# Nanobody substitutions against a bacterial DUF2188 family protein

Target, a bacterial DUF2188 family protein: MANSNNYWTHQRPDGTWATKREGGTNASSVSPTQAEEWERNKELARESGGEAFLTNREHKIRERNTYGNDPRKTKG

Starting nanobody, numbered sequentially along the chain: QVQLVESGGGVVQPGRSLRLSCAASGSTSGIAGMGWYRQAPGKQRELVASILIVVGETNYADSVKGRFTISRDNSKNTMYLQMNSLKPEDTAVYYCYAVDRRALVYDPNPKYEYWGQGTQVTVSS

This is the structural model for those sequences.
């Protein structure tokens, strides 16, 4: 349970899409299309219980999905 | 509330360099991305460079690739735009922007996007 739970999908300069864990150094996944990579991000965030973020080329957030954790239910 | 203050603009000759700064203050802990837009007279605002702070990714407009570098200093909540090899077509007002992780691009009430007031860059001989 010690890992960052949040994942960010963004477009790389070569036009492919990557998902990185927040604070991480390497891509967790890379795909040719946004749709494919967004599905991969959601799988990762669901498994971690965190949030999935999808950004556009201006790094503005297009989608956000929150999984697993509800602070009111899980006494932190 | 986040306030953004740009600095570093000015008048320079072609081929010279400038470094723009954008200092963020206020409730900055949720900021996920920052960047620079520019607007020349009579033109629409265009993206220059952006950085997705939370994962350290950058993006650049084709017209500035290889000449401009976006960076930031986490300890000062300050973003920079190093502008090398400046050309007359780089003349514009440069605006910094920031987005909080709660902002959504299609939200009709975008209350987690922030903009600075702009700093003028003029490149002329």
């Amino acid at each position: 349970m010690a890992n960052s739970n949040n994942y960010w999908t963004h477009q790389r300069p070569d036009g492919t899409w990557a998902t990185k864990r927040e604070g991480g150094t390497n891509a967790s996944s890379v795909s040719p299309t946004q749709a494919e990579e967004w599905e991969r991000n959601k799988e990762l965030a669901r498994e971690s219980g965190g949030e999935a973020f999808l950004t556009n080329r201006e790094h503005k957030i297009r989608e956000r999905n929150t999984y697993g954790n509800d602070p009111r239910k899980t006494k932190g | 509330q986040v306030q953004l203050v740009e600095s570093g603009g000015g008048v320079v000759q072609p081929g010279r360099s400038l470094r723009l700064s954008c200092a963020a203050s206020g409730s900055t802990s949720g900021i996920a991305g920052m960047g620079w837009y520019r607007q020349a007279p009579g033109k629409q605002r265009e993206l220059v460079a952006s950085i997705l702070i939370v994962v350290g990714e950058t993006n650049y407009a084709d017209s500035v690739k290889g000449r401009f570098t976006i960076s930031r200093d986490n300890s000062k909540n300050t973003m920079y735009l190093q502008m090398n090899s400046l050309k007359p077509e780089d003349t514009a007002v440069y605006y910094c922007y920031a987005v909080d992780r709660r902002a959504l691009v299609y939200d009709p009430n975008p209350k987690y996007e922030y903009w600075g007031q702009g700093t003028q860059v003029t490149v002329s001989s």

All structures and binding outcomes here were computational predictions, and none was measured.

## Mutant 1: valine 105 to isoleucine

Valine 105 to isoleucine was expected to leave the complex as strong as with the parent, the best design so far. This CDR3 residue kept its backbone hydrogen bond to target Ile61 and its contact with Ile61 and Arg62, but lost Lys60. The extra carbon apparently offered nothing, and the starting design remained the parent.

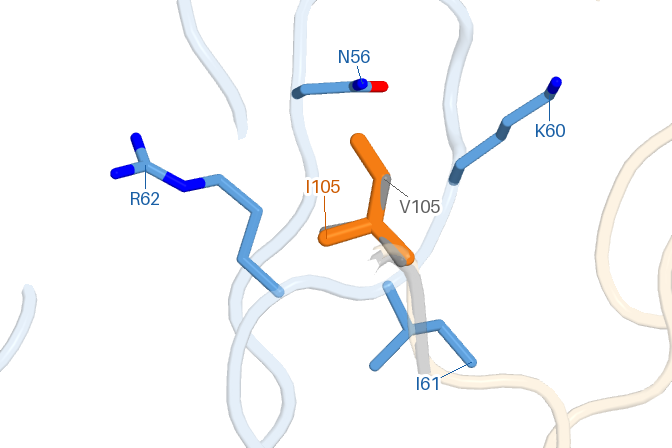
Valine 105 to isoleucine beside target Lys60, Ile61 and Arg62, with the old side chain gray, the new one orange and the target blue. Each close-up shows one of several predicted models, with close polar atoms joined by dashes; some don't hold up in repeat predictions, and the text doesn't count them.

## Mutant 2: alanine 103 to phenylalanine

The alanine 103 to phenylalanine mutant seemed, in the model, to bind about as strongly as the parent. In CDR3, alanine had grazed target Ile61, and the much larger ring only brushed Lys60 and Ile61. Binder Arg101 lost its backbone hydrogen bond to target Arg64 at no evident cost. The substitution was dropped.

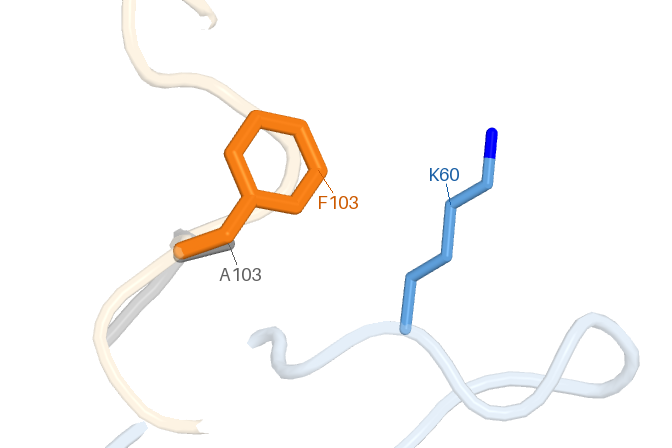
Alanine 103 to phenylalanine near target Lys60.

## Mutant 3: isoleucine 51 to valine

Isoleucine 51 to valine was predicted to preserve affinity. Both side chains at this CDR2 position made only glancing contact with target His59, so shortening it probably removed little from the interface. The parent was kept.

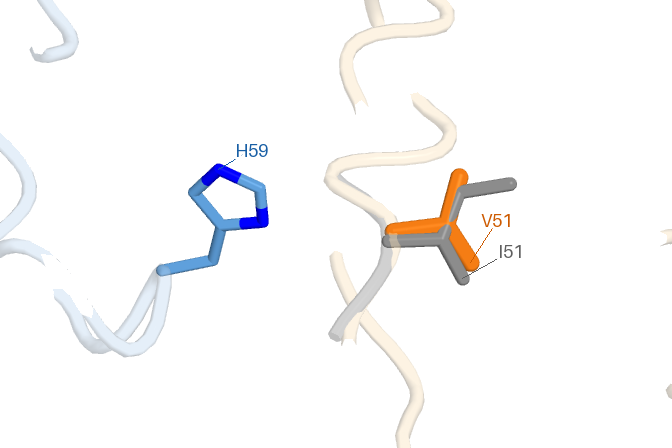
Isoleucine 51 to valine near target His59.

## Mutant 4: arginine 101 to aspartate, alanine 103 to lysine

Introducing arginine 101 to aspartate and alanine 103 to lysine was expected to make binding far weaker. No reliable bound arrangement emerged. In the parent's CDR3, Arg101 had lain against target Trp8 and Phe53 and formed a salt bridge with Glu22, while Ala103 was peripheral. Placing an acid opposite Glu22 was a plausible cause, although Lys103 could have contributed. Both were discarded.

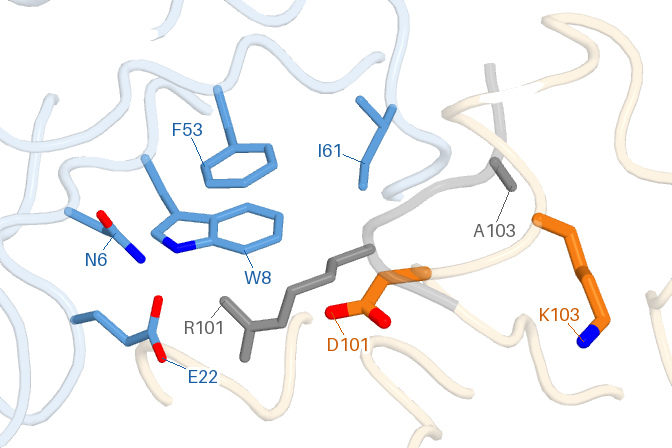
Arginine 101 to aspartate and alanine 103 to lysine, with target Trp8, Glu22, Phe53 and Ile61.

## Mutant 5: alanine 32 to tyrosine, serine 50 to glutamine

For alanine 32 to tyrosine with serine 50 to glutamine, the predicted call was no real difference. In CDR1, Tyr32 kept alanine's contact with target Trp8, reached Lys60 and Ile61, and hydrogen-bonded to the Ile61 backbone. In CDR2, Gln50 stayed against target His59 but moved its hydrogen bond from that residue to the Glu58 backbone.

Binder Val55 gained contact with target His10. However, binder Tyr37 lost its hydrogen bond to target Glu58, and binder Leu47 and Leu52 drew away from target Glu58 and Trp8, respectively. Gains and losses may have cancelled, and the parent stood.

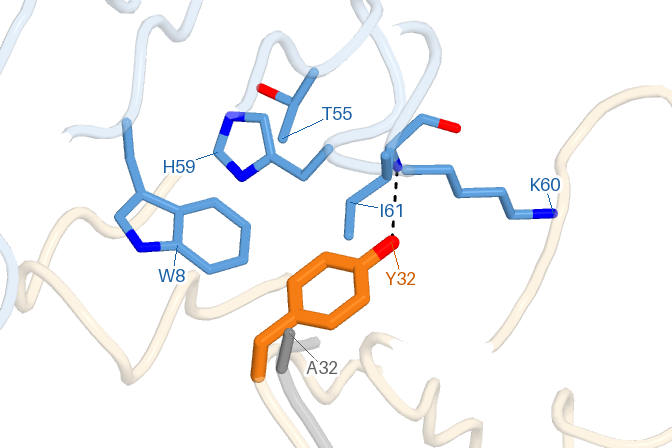
Alanine 32 to tyrosine among target Trp8, His59, Lys60 and Ile61.

## Mutant 6: arginine 101 to lysine, glutamate 113 to glutamine

Arginine 101 to lysine with glutamate 113 to glutamine was expected to leave the strength of the complex about unchanged. Lys101 retained the contacts with target Trp8 and Phe53 and the Glu22 salt bridge, though not the backbone bond to Arg64. Another long, positive side chain therefore seemed adequate. Gln113, also in CDR3, gave up a salt bridge to target Lys60, suggesting that this pairing was dispensable. Neither was carried forward.

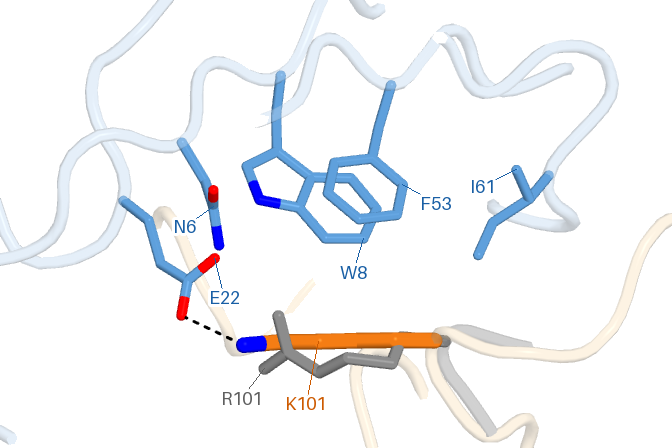
Arginine 101 to lysine beside target Trp8, Glu22 and Phe53.

## Mutant 7: leucine 52 to glutamate, leucine 104 to asparagine

The mutant combining leucine 52 to glutamate and leucine 104 to asparagine appeared, by prediction, to bind far less strongly than the parent. It could not be placed confidently on the target. Leu52 in CDR2 had nestled among target Trp8, His10, Thr55 and His59, and Leu104 in CDR3 had rested against target Ile61. Making these hydrophobic contacts polar was probably costly, but the two effects could not be separated. The parent was retained.

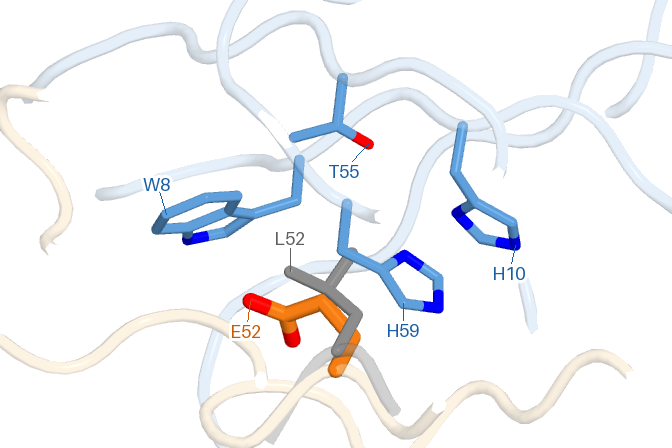
Leucine 52 to glutamate among target Trp8, His10, Thr55 and His59.

## Mutant 8: valine 55 to isoleucine, threonine 58 to isoleucine

Valine 55 to isoleucine with threonine 58 to isoleucine, both in CDR2, was predicted to enhance affinity. Ile55 kept valine's contacts with target Trp8 and Lys20, including the backbone hydrogen bond to Lys20. It also reached target His10, which binder Leu52 relinquished. Ile58, like threonine, only skimmed target His59. The contacts pointed toward position 55, though this pair alone could not assign the credit. The double mutant became the parent.

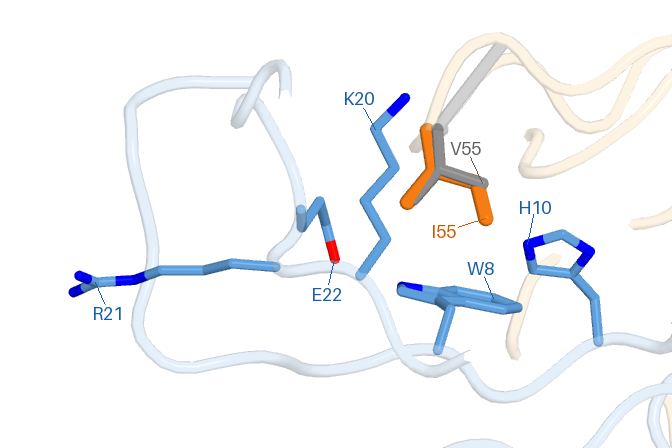
Valine 55 to isoleucine beside target Trp8, His10 and Lys20.

## Mutant 9: leucine 52 to aspartate, aspartate 100 to glutamate

Adding leucine 52 to aspartate and aspartate 100 to glutamate was expected to weaken binding greatly. The model gave no dependable complex. Asp100 in CDR3 had scarcely met target Ile61, whereas Leu52 had sat against target Trp8, Thr55 and His59. A short, charged group among those rings was the likelier problem, though it was not tested alone. Neither substitution was kept.

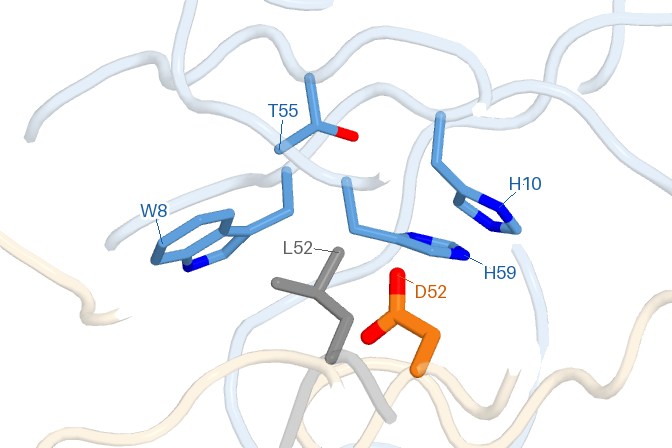
Leucine 52 to aspartate among target Trp8, His10, Thr55 and His59.

## Mutant 10: serine 29 to threonine

The predicted call on serine 29 to threonine was no difference. Neither residue at this CDR1 position made lasting contact with the target, so the added methyl presumably had nothing to engage. The parent was unchanged.

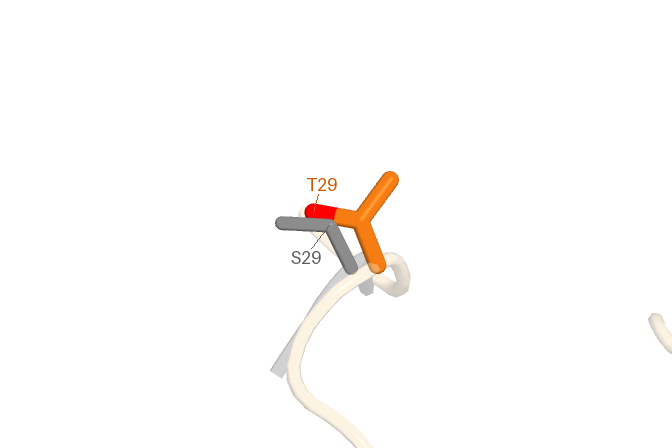
Serine 29 to threonine, with no target residue close enough to draw.

## Mutant 11: serine 50 to aspartate, isoleucine 51 to valine

Serine 50 to aspartate with isoleucine 51 to valine was expected to weaken the complex. Asp50 touched and hydrogen-bonded to target His59 as serine had, and Val51 remained marginal, so the contacts did not explain the loss. Because Val51 alone had been neutral on the earlier parent, suspicion fell on aspartate, perhaps through repulsion from nearby target Glu58. The pair was dropped.

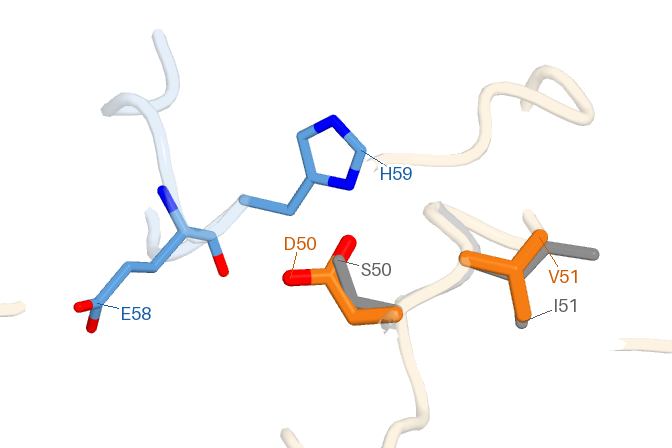
Serine 50 to aspartate and isoleucine 51 to valine near target Glu58 and His59.

## Mutant 12: isoleucine 55 to valine

The isoleucine 55 to valine mutant seemed, in the model, to bind less strongly than the parent. Valine held on to target Trp8 and Lys20 but no longer reached His10, which returned to binder Leu52. Since binder Ile58 was still present, this reversion isolated a benefit of Ile55, probably fuller hydrophobic packing between Trp8 and His10. Isoleucine stayed.

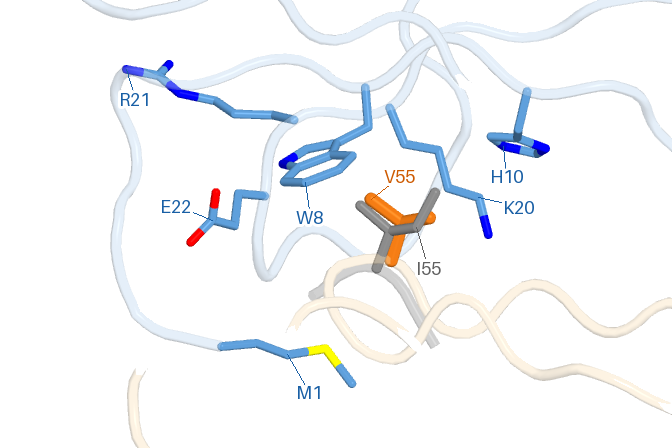
Isoleucine 55 to valine beside target Trp8, His10 and Lys20.

## Mutant 13: leucine 52 to valine, isoleucine 55 to alanine

Leucine 52 to valine with isoleucine 55 to alanine was predicted to lower affinity sharply. No convincing binding arrangement was found. The parent's two side chains had shared target Trp8 and together covered His10, Lys20, Thr55 and His59. Both replacements were hydrophobic but smaller, suggesting that this surface needed enough bulk as well as nonpolar character. Both were discarded.

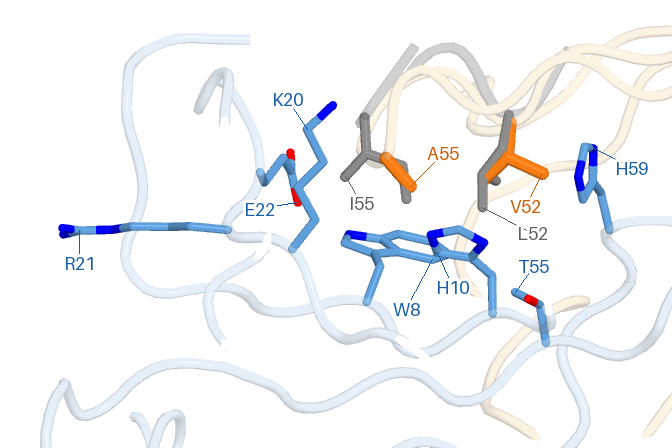
Leucine 52 to valine and isoleucine 55 to alanine, laid onto the parent's pose near target Trp8, His10, Lys20 and His59.

## Mutant 14: leucine 104 to proline

Introducing leucine 104 to proline was expected to make binding weaker. Leucine had leaned against target Ile61 and Glu63, whereas proline made no stable contact. Neighbouring binder Val105 picked up target Glu63 but lost both its packing and its backbone hydrogen bond with Ile61. Proline's constrained backbone may have bent CDR3 out of register with the target. Leucine was retained.

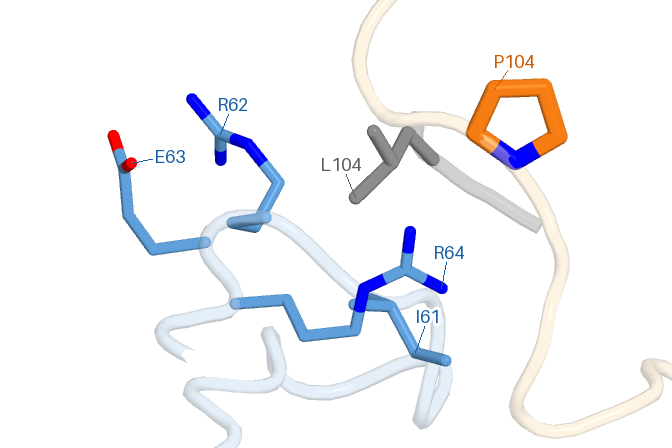
Leucine 104 to proline near target Ile61, Arg62, Glu63 and Arg64.

## Mutant 15: arginine 101 to valine

For arginine 101 to valine, the predicted call was weaker binding. Valine still touched target Trp8 but lost Phe53 and the Glu22 salt bridge. Binder Val54 also lost its backbone hydrogen bond to target Gly23. Together with the tolerated lysine and the unfavorable aspartate-containing mutant, this suggested a preference for length and positive charge. Arginine stayed.

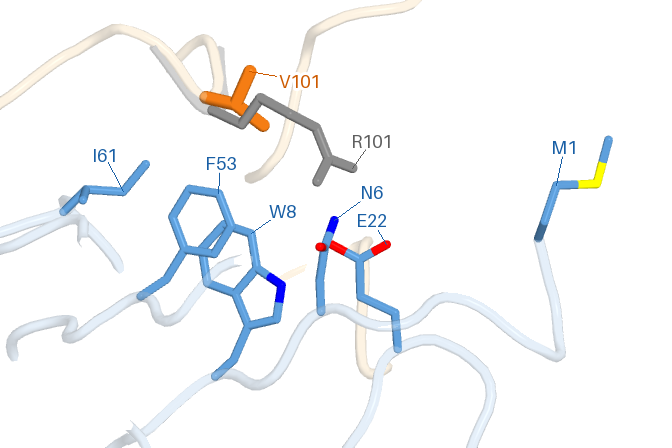
Arginine 101 to valine beside target Trp8, Glu22 and Phe53.

## Mutant 16: leucine 52 to phenylalanine

Leucine 52 to phenylalanine was expected to weaken the complex severely. No trustworthy bound structure was obtained. As a lone substitution, it showed that hydrophobicity was not sufficient here: the rigid ring may have been too large for leucine's space among target Trp8, Thr55 and His59. With the valine and acidic mutants, it suggested a close fit for leucine, which was kept.

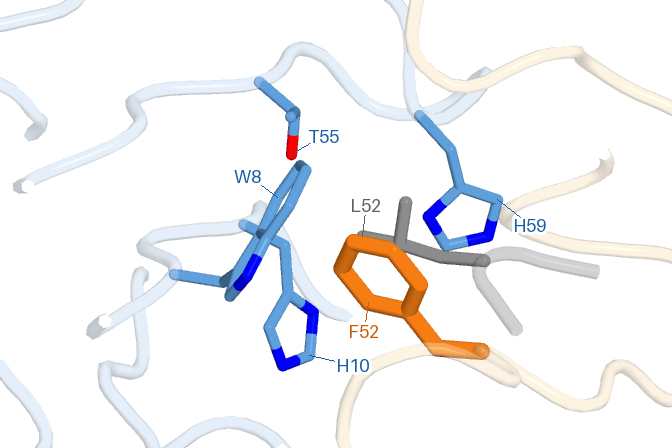
Leucine 52 to phenylalanine among target Trp8, His10, Thr55 and His59.

## Mutant 17: valine 99 to glutamine

The valine 99 to glutamine mutant appeared, by prediction, to bind more strongly than the parent. In CDR3, valine had only grazed target His59. Glutamine extended along target Lys60 and Ile61 and hydrogen-bonded to the Ile61 backbone, and binder Tyr106 gained contact with target Arg62. A longer side chain with an amide tip evidently suited this stretch, despite binder Leu52 losing its backbone bond to target His59 and binder Leu104 leaving target Ile61. This mutant became the parent.

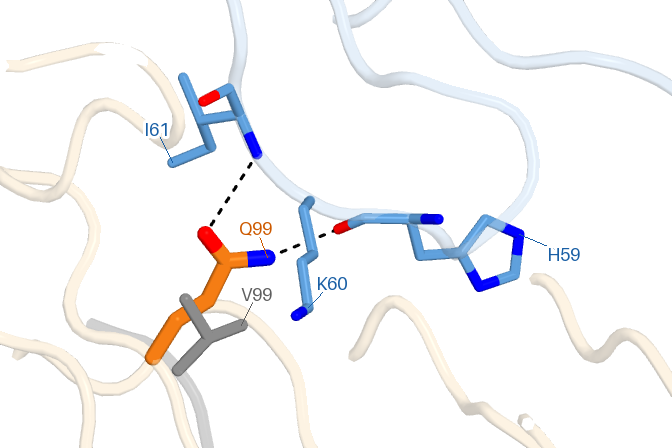
Valine 99 to glutamine beside target His59, Lys60 and Ile61.

## Mutant 18: serine 50 to lysine, valine 105 to isoleucine

Serine 50 to lysine with valine 105 to isoleucine was predicted to lower affinity greatly. Lys50 remained against target His59 and hydrogen-bonded to the Glu58 and His59 backbone. Ile105 kept its backbone bond to target Ile61 but ceded packing there, which binder Leu104 regained. Binder Tyr37, Leu52 and Gln99 lost packing against target Glu58, Thr55 and Lys60, respectively.

Ile105 had been neutral on the starting design, making lysine the likelier cause. Its long, charged side chain may have disturbed its neighbours, whereas uncharged glutamine had been tolerated alongside Tyr32. The parent was kept.

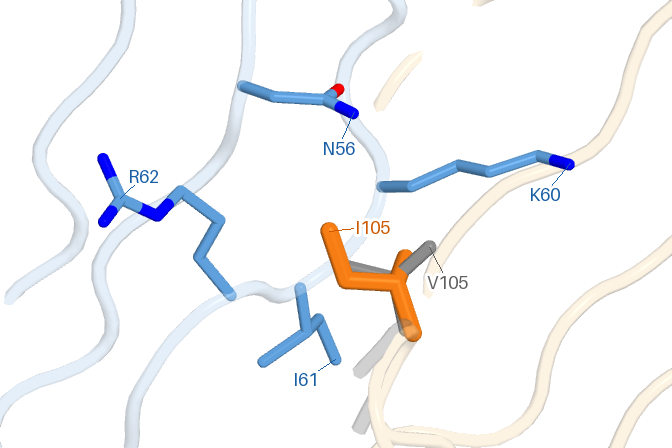
Valine 105 to isoleucine beside target Lys60, Ile61 and Arg62.

## The final design

The best design carried valine 55 to isoleucine, threonine 58 to isoleucine and valine 99 to glutamine. It was predicted to bind far better than the starting nanobody, with moderate confidence in the modelled interface.

Final sequence: QVQLVESGGGVVQPGRSLRLSCAASGSTSGIAGMGWYRQAPGKQRELVASILIVIGEINYADSVKGRFTISRDNSKNTMYLQMNSLKPEDTAVYYCYAQDRRALVYDPNPKYEYWGQGTQVTVSS

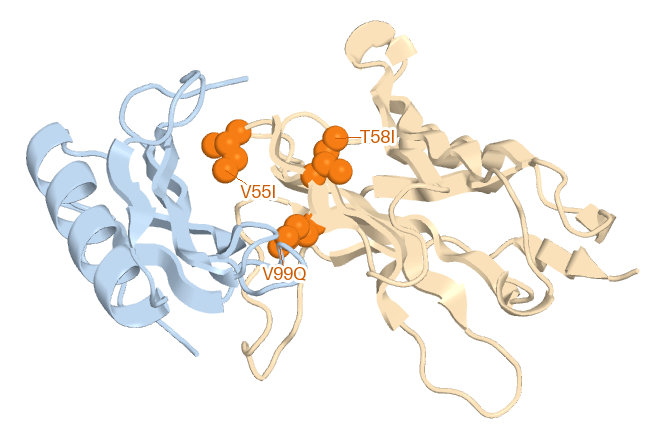
The final complex, with the target pale blue, the binder pale orange and the substituted side chains as orange spheres.

## What the predictions favored for this target

Around target Trp8, the predictions favored closely fitted aliphatic side chains in CDR2: Leu52 against target Thr55 and His59, and Ile55 reaching target His10 and Lys20. In CDR3, they favored a long, positive residue at 101 to pair with target Glu22, and Gln99 to hydrogen-bond to the target's Ile61 backbone. Binder Val105 paired with that backbone too, while Leu104 finally lay against target Glu63, Arg64 and Lys75. Binder position 50, facing target His59, appeared to suit an uncharged polar residue.

The predictions argued against phenylalanine at binder position 52, valine at 55 or 101, and proline at 104. Less directly, from paired substitutions, they disfavored either charge at 50, acids at 52 or 101, and shrinking 52 and 55 together. Substitutions tried alone at peripheral positions 29, 51 and 103 offered no predicted gain.